Student: How does a binder cover exposed hydrophobic side chains while also satisfying the charged groups around them? That is the problem at this site on cob(I)yrinic acid a,c-diamide adenosyltransferase from Eubacteriales.

The target sequence: MPGLIHIYTGDGKGKTTAAIGLAVRTAGSGGKVLFSQFLKDGSSSEIKLLNKIDNINCISYKHKIKFIKDMSSEEFDSALKHNACYFDKIREEAVKNNYSLFIMDEFIEAYNFGLIDKAKAMEFLETKPSWLEVVLTGRNAPAKICNIADYISEIKKIKHPFDIGVYARKGIEY

The starting minibinder, of 66 residues: QKKPFSEMTKEEKKKEIERSFKYMQMILLGLYLIVRDNSDDPELKEIVDEMEEPLFKLVDIWEELN

Structure prediction before any mutation:
């Protein structure tokens, strides 16, 4: 069965939640899931529960980001190389260990901000194992990524409670 | 020690421009993370996205041409 490429995008809340839902469905059906995150350290409430599910492996990596004024030129170059290694690691894991579903949460942001080698990313998406389902989440998906996707799902912000004084709440927004 | 941009070879100019893009990307990533992690205001997030999109497009165009 061919694995397809999904993009979950848009300015509305729910992109990561949708990806988690698919991870649980795939695991419940006996599939093996690699749930990876960019720009997050794995401390969110749901990661603890996902890690208890046998068929779900979670990997997160908060990239090394400092204000430029606090970096030497050598530190900057080292950070670029260090940050790029994460995609190499999760890509190799996804291919070597016979996963059914590979989720890359906040991939789009990492791609756009230059934390991912774009040529390697496009090569992977074009030449991935034929059975491997892939989900990419994030805002501002470039045309090149959109053109390779089979599904594009956009979550639009229609209404937001910030306008009536509701701030982020544990277990709901984070 | 660094020579003026006008005195650089074509390859030196290309490398400096690409490095400049990496600096700009990291600056805007820092802003994105601060806003994402410290504000619930969707208008502020929209404004930050609007600042980022021209850079993403510029980088993509540069890479297609070079």
């Amino acid at each position: 069965m061919p694995g397809l490429i999904h993009i979950y995008t848009g300015d509305g809340k729910g992109k990561t939640t949708a990806a988690i839902g698919l991870a649980v469905r795939t695991a419940g059906s006996g599939g093996k899931v690699l749930f990876s995150q960019f720009l997050k350290d794995g401390s969110s409430s749901e990661i603890k529960l996902l890690n208890k599910i046998d068929n779900i492996n979670c990997i997160s990596y908060k990239h090394k980001i400092k204000f430029i004024k606090d970096m030497s030129s050598e530190e900057f170059d080292s950070a670029l190389k260090h940050n790029a290694c994460y995609f190499d690691k999760i890509r190799e894991e996804a291919v070597k260990n016979n996963y059914s579903l590979f989720i890359m949460d906040e991939f789009i942001e990492a791609y756009n901000f230059g934390l991912i080698d774009k040529a390697k990313a496009m090569e992977f998406l074009e030449t991935k194992p034929s059975w491997l389902e892939v989900v990419l989440t994030g805002r501002n998906a470039p045309a090149k990524i959109c053109n390779i996707a089979d599904y594009i799902s956009e979550i639009k912000k229609i209404k937001h409670p910030f306008d009536i004084g509701v701030y982020a709440r544990k277990g709901i927004e984070y | 020690q660094k020579k003026p941009f006008s005195e650089m070879t074509k390859e030196e100019k290309k490398k400096e421009i690409e490095r400049s893009f990496k600096y700009m990307q990291m600056i805007l990533l820092g802003l994105y993370l601060i806003v994402r992690d410290n504000s619930d205001d969707p208008e502020l997030k929209e404004i930050v996205d609007e600042m980022e999109e021209p850079l993403f497009k510029l980088v993509d165009i540069w890479e297609e041409l070079n």

Tutor: It needs nonpolar surface with polar partners alongside. All the structures and binding outcomes here come from computation, not measurement.

Student: Take L29R/E53L/F56N. In binder helix 1, L29 touches target L39, I65, F113 and L115. In helix 2, E53 has no stable partner and F56 meets target N112 and F113.

Tutor: This variant is predicted to bind worse than the start. R29 hydrogen-bonds to target N83, L53 reaches target N140, and N56 loses target F113. Putting polar groups against a hydrophobic patch may be the cost, though no substitution is isolated.

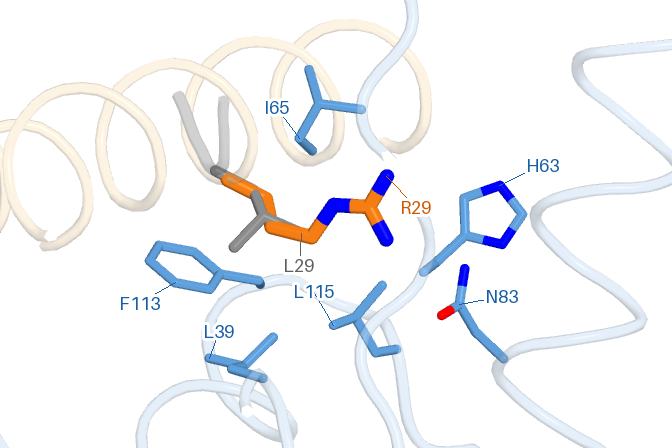
L29R among target L39, H63, I65, N83, F113 and L115, with the old side chain gray, the new orange and target residues blue. The close-ups each come from a single predicted structure, whose polar contacts are dashed; a bond that most other predictions lack is treated as absent in the text.

Student: And F56Y alone, beside target N112 and F113?

Tutor: It ranks far lower than the start. The tyrosine exchanges target F113 for N140, and binder E64 loses its salt bridge to target K144. Both replacements of F56 give up F113, suggesting that this aromatic contact matters.

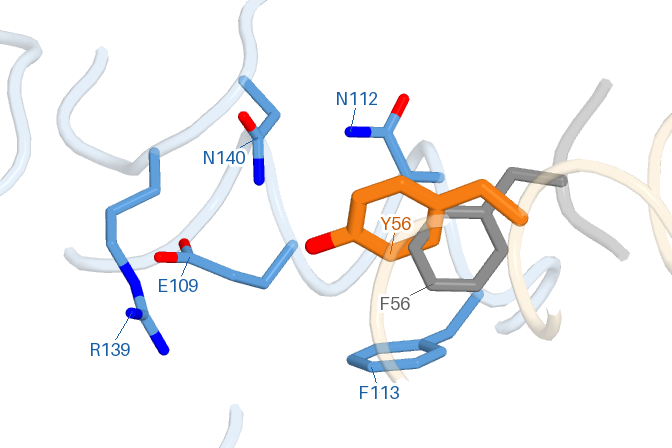
F56Y near target N112, F113 and N140.

Student: What about Y23R/D40A/D60A? Y23 rests against target I68 and F76, loop residue D40 against target F162, Y167 and A168, and D60 pairs with target K118.

Tutor: Together they are predicted to weaken binding. R23 hydrogen-bonds to the target backbone at I68 and M71, but the alanines forfeit a hydrogen bond to A168 and the K118 salt bridge. Any of the three could be responsible.

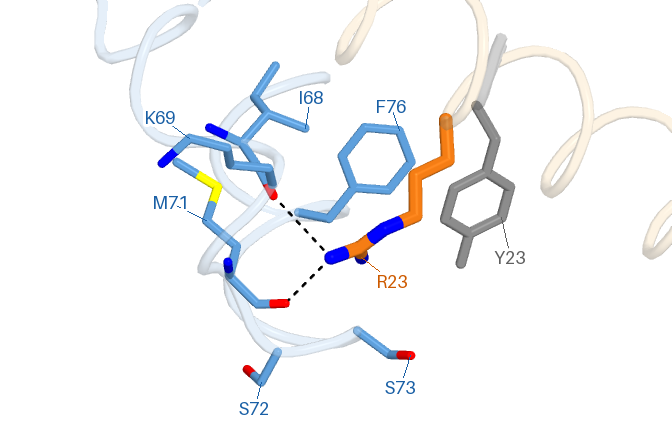
Y23R near target I68, M71 and F76.

Student: What does E53R do, where the glutamate has no lasting contact?

Tutor: It is predicted to strengthen binding, and this variant becomes the running best. R53 lies against target N140, so its longer reach may help. Removing a negative charge from an acidic helix could also contribute.

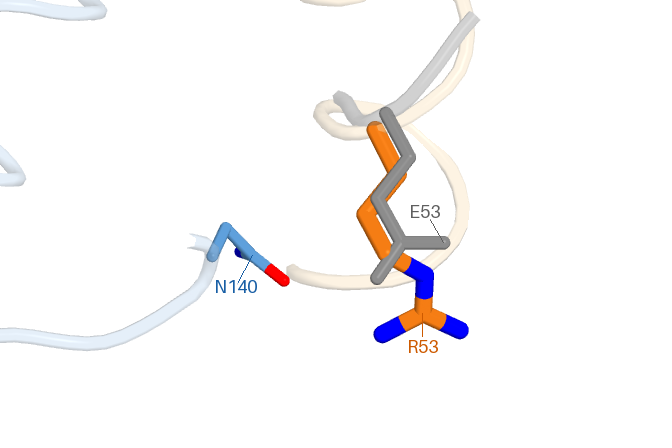
E53R beside target N140.

Student: With E53R carried forward, how does R19Y fare? In helix 1, R19 hydrogen-bonds to target S73 and forms a salt bridge with target D77.

Tutor: It is predicted to be neutral and is not kept. Y19 leans on target F76 and hydrogen-bonds to D77, perhaps an even trade.

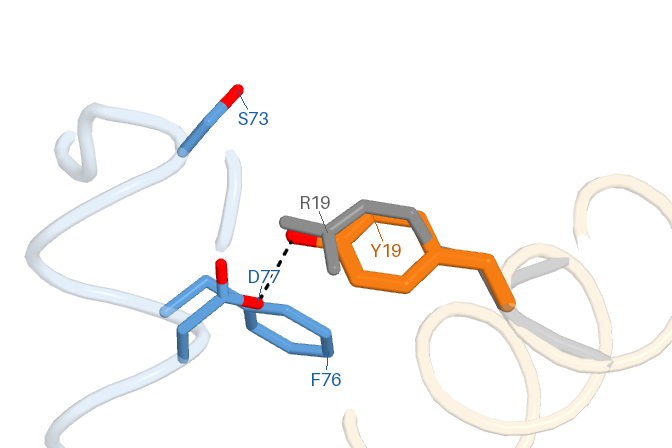
R19Y with target S73, F76 and D77.

Student: And S6D, in a binder loop with no regular target contact?

Tutor: The ranking is essentially unchanged. The aspartate finds no partner either, which probably explains it.

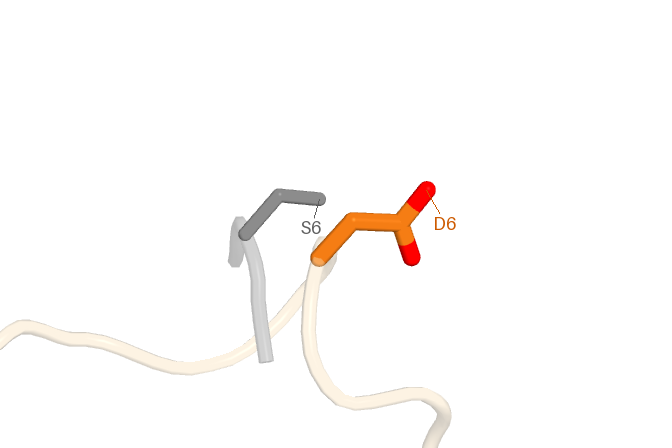
S6D, with no target residue close enough to show.

Student: Consider I27A/I34M/D41S. I27 touches target I68, I34 has no stable contact in the running best, and D41 touches target F162.

Tutor: That is a poorer predicted binder. A27 only grazes I68, M34 brushes target F67, and S41 retains F162. Less hydrophobic cover on I68 is a plausible cause, but the effects cannot be separated.

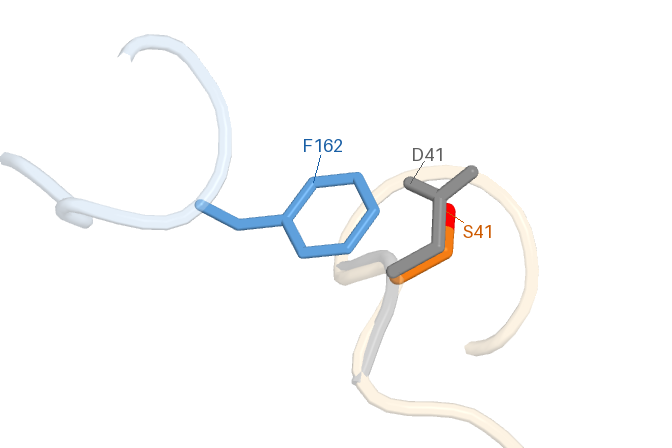
D41S beside target F162.

Student: What of E18T/R19Y/R36F? E18 has no partner, R19 holds target S73 and D77, and R36 bonds to target E106 and the L39 backbone.

Tutor: It is predicted to bind much worse. T18 stays unengaged and Y19 behaves as before, while F36 meets target R139 and loses both of the arginine's polar links. Since R19Y alone is neutral, suspicion falls on R36F, without excluding E18T.

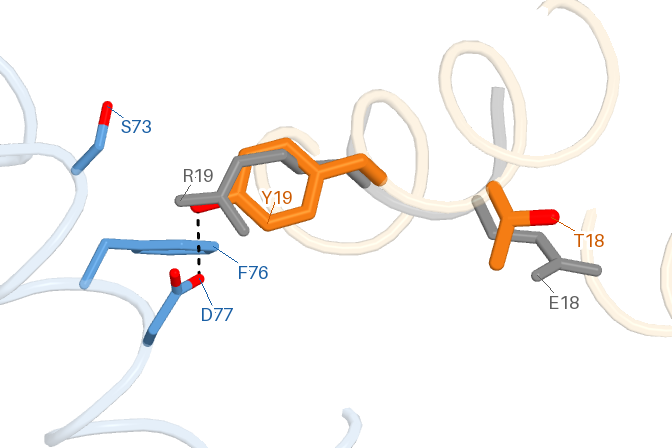
R19Y and E18T, with target S73, F76 and D77.

Student: How about P42T/D49E/D60Y, along helix 2? P42 sits against target K157, H160 and F162, D49 bonds to target R139 and N140, and D60 to target K118.

Tutor: The combination is predicted to be strongly deleterious. T42 retains only F162, and E49 keeps R139 but loses N140. Y60 contacts target Y111, N112, K118 and P142, without the salt bridge. Binder D40 also lets go of target A168. The added aromatic surface apparently cannot offset these scattered losses.

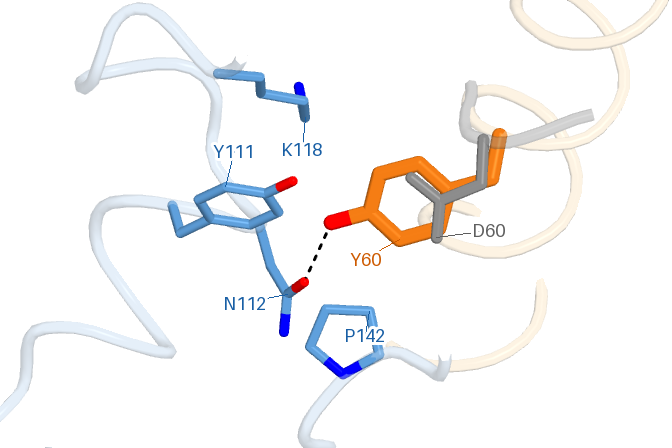
D60Y among target Y111, N112, K118 and P142.

Student: And R19Y/K22Q/E52A? Besides R19's bonds to target S73 and D77, this involves K22 on target F76 and L80, and E52 on target F113.

Tutor: It ranks about level with the running best, which stays. Y19 and Q22 both touch F76, and A52 leaves the interface. The lost contacts seem dispensable, or are balanced by gains such as a hydrogen bond from binder R53 to target N140.

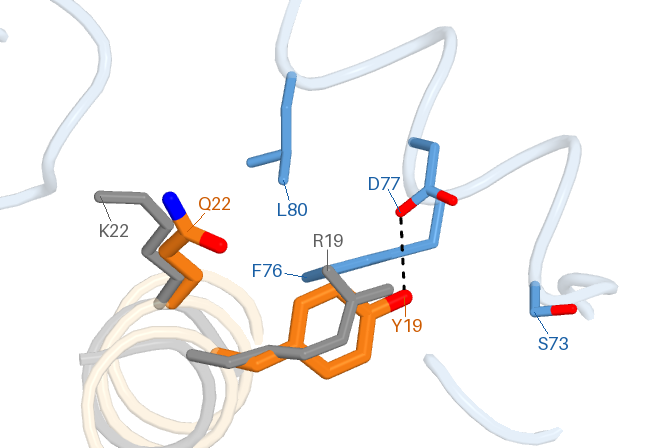
R19Y and K22Q with target S73, F76, D77 and L80.

Student: M26S shortens a helix 1 side chain lying against target I65, I68 and F76. What follows?

Tutor: Predicted binding hardly changes. Serine still reaches I68 and F76, so methionine's full bulk appears unnecessary.

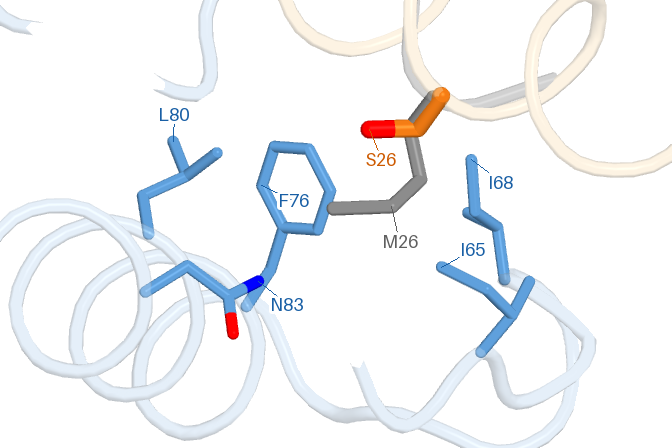
M26S near target I65, I68 and F76.

Student: And nearby L28N, where the leucine just skims target F113?

Tutor: It is predicted to weaken binding greatly. N28 touches F113 and binder K22 gains a hydrogen bond to the target G114 backbone, so the contacts do not explain it. Asparagine favors helices less than leucine does and might unsettle the binder's own fold.

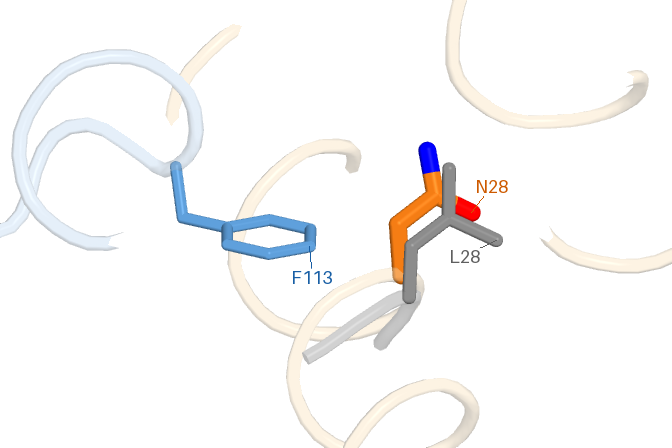
L28N beside target F113.

Student: What about D40N? The aspartate contacts target F162, Y167 and A168, hydrogen-bonding to the A168 backbone.

Tutor: The substitution is predicted to be neutral. N40 makes only glancing contact with that target loop, which suggests that neither the charge nor that hydrogen bond is essential.

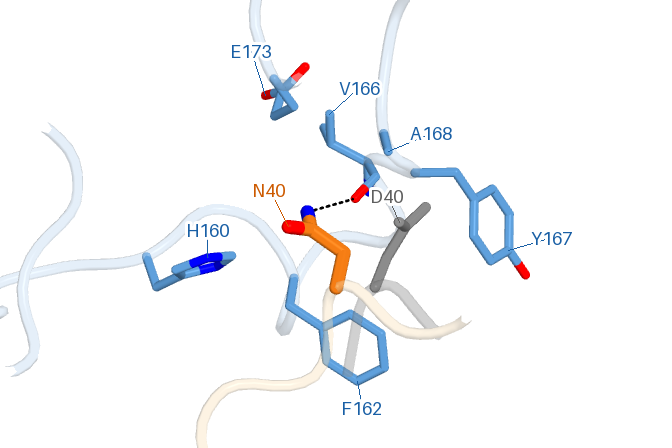
D40N near target H160, F162, Y167 and A168.

Student: E63Y replaces a helix 2 glutamate paired with target K118. How does it rank?

Tutor: Lower than the running best. Y63 finds no stable partner, so the missing salt bridge is the likely cost. Both variants that remove binder D60's bridge to the same lysine also rank lower.

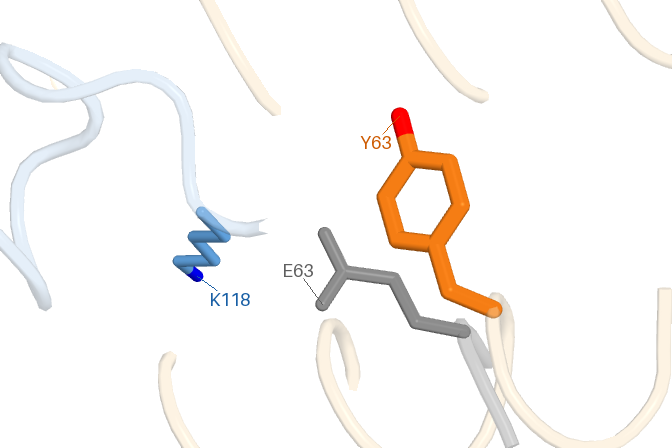
E63Y near target K118.

Student: And P42A, at the proline against target K157, H160 and F162?

Tutor: It is predicted to bind about equally well. A42 only brushes target K157, F162 and D163, so proline's closer fit may add little.

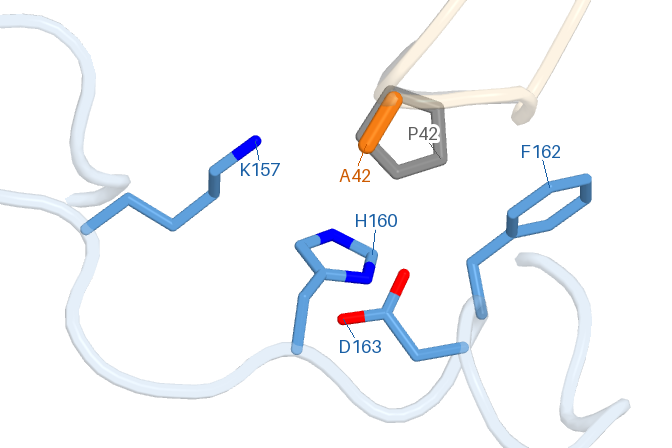
P42A with target K157, H160, F162 and D163.

Student: What does R19M do, at the arginine bonded to target S73 and D77?

Tutor: The ranking scarcely moves. M19 rests on target F76 instead. As with tyrosine, nonpolar contact may stand in for the polar bonds.

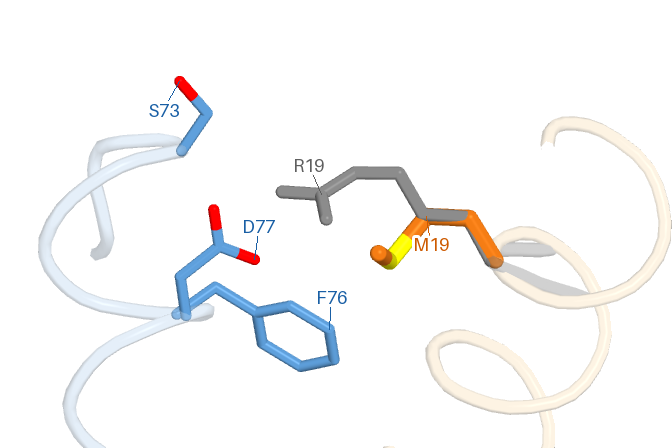
R19M with target S73, F76 and D77.

Student: And K22Q/G30E/P42E? K22 touches target F76 and L80, G30 in helix 1 grazes target I65, and P42 meets target K157, H160 and F162.

Tutor: This is a better predicted binder and becomes the running best. Q22 keeps both contacts. E30 lies against target I65 and I68, hydrogen-bonding to target H63 and the K66 and F67 backbone. E42 retains H160 and F162 and forms a salt bridge with K157. Carboxylates suit backbone amides and lysine, so either glutamate could contribute, though neither appears alone.

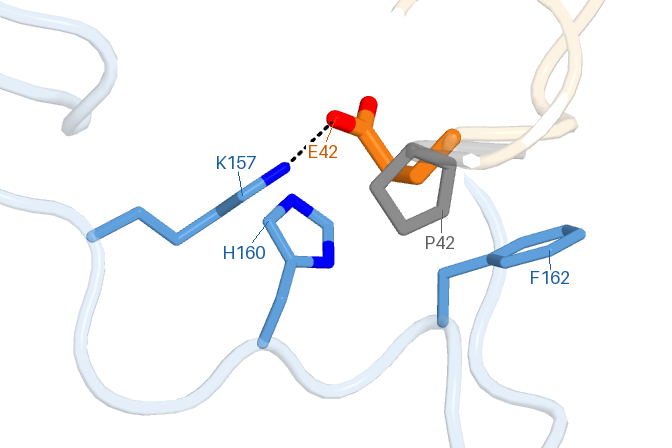
P42E with target K157, H160 and F162.

Student: Which design is best overall?

Tutor: The one carrying K22Q/G30E/P42E/E53R, predicted to bind far better than the start, with a confidently modelled interface: QKKPFSEMTKEEKKKEIERSFQYMQMILLELYLIVRDNSDDEELKEIVDEMERPLFKLVDIWEELN

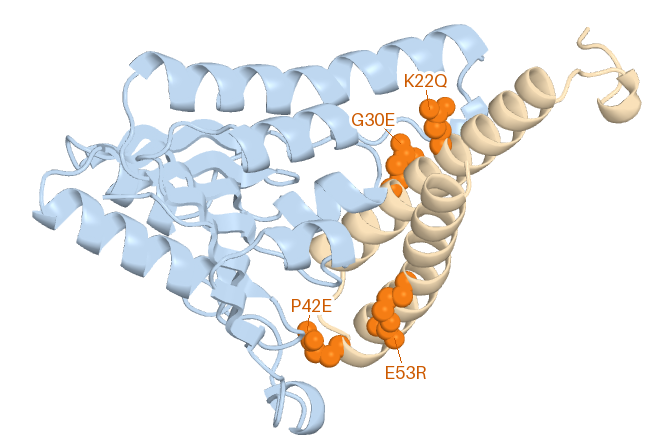
The final complex, target pale blue and binder pale orange, with side chains that differ from the start as orange spheres.

Student: So what does this target want from a binder?

Tutor: The predictions favor a hydrophobic center with matched polar groups around it. Single substitutions support phenylalanine at binder position 56 against target F113, leucine at 28, arginine at 53 beside target N140, and glutamate at 63 for target K118.

Combined substitutions suggest, less firmly, keeping binder Y23, I27 and L29 on the hydrophobic surface, R36 for target E106, D49 for target R139 and N140, and D60 for target K118. They also favor glutamates at binder positions 30 and 42, facing the target's K66 and F67 backbone and K157 respectively.

Binder positions 6, 19, 26 and 40 tolerate the single changes tried. Avoid tyrosine at 56 and asparagine at 28, and be wary of trading the salt bridges at 36, 60 or 63 for aromatic bulk.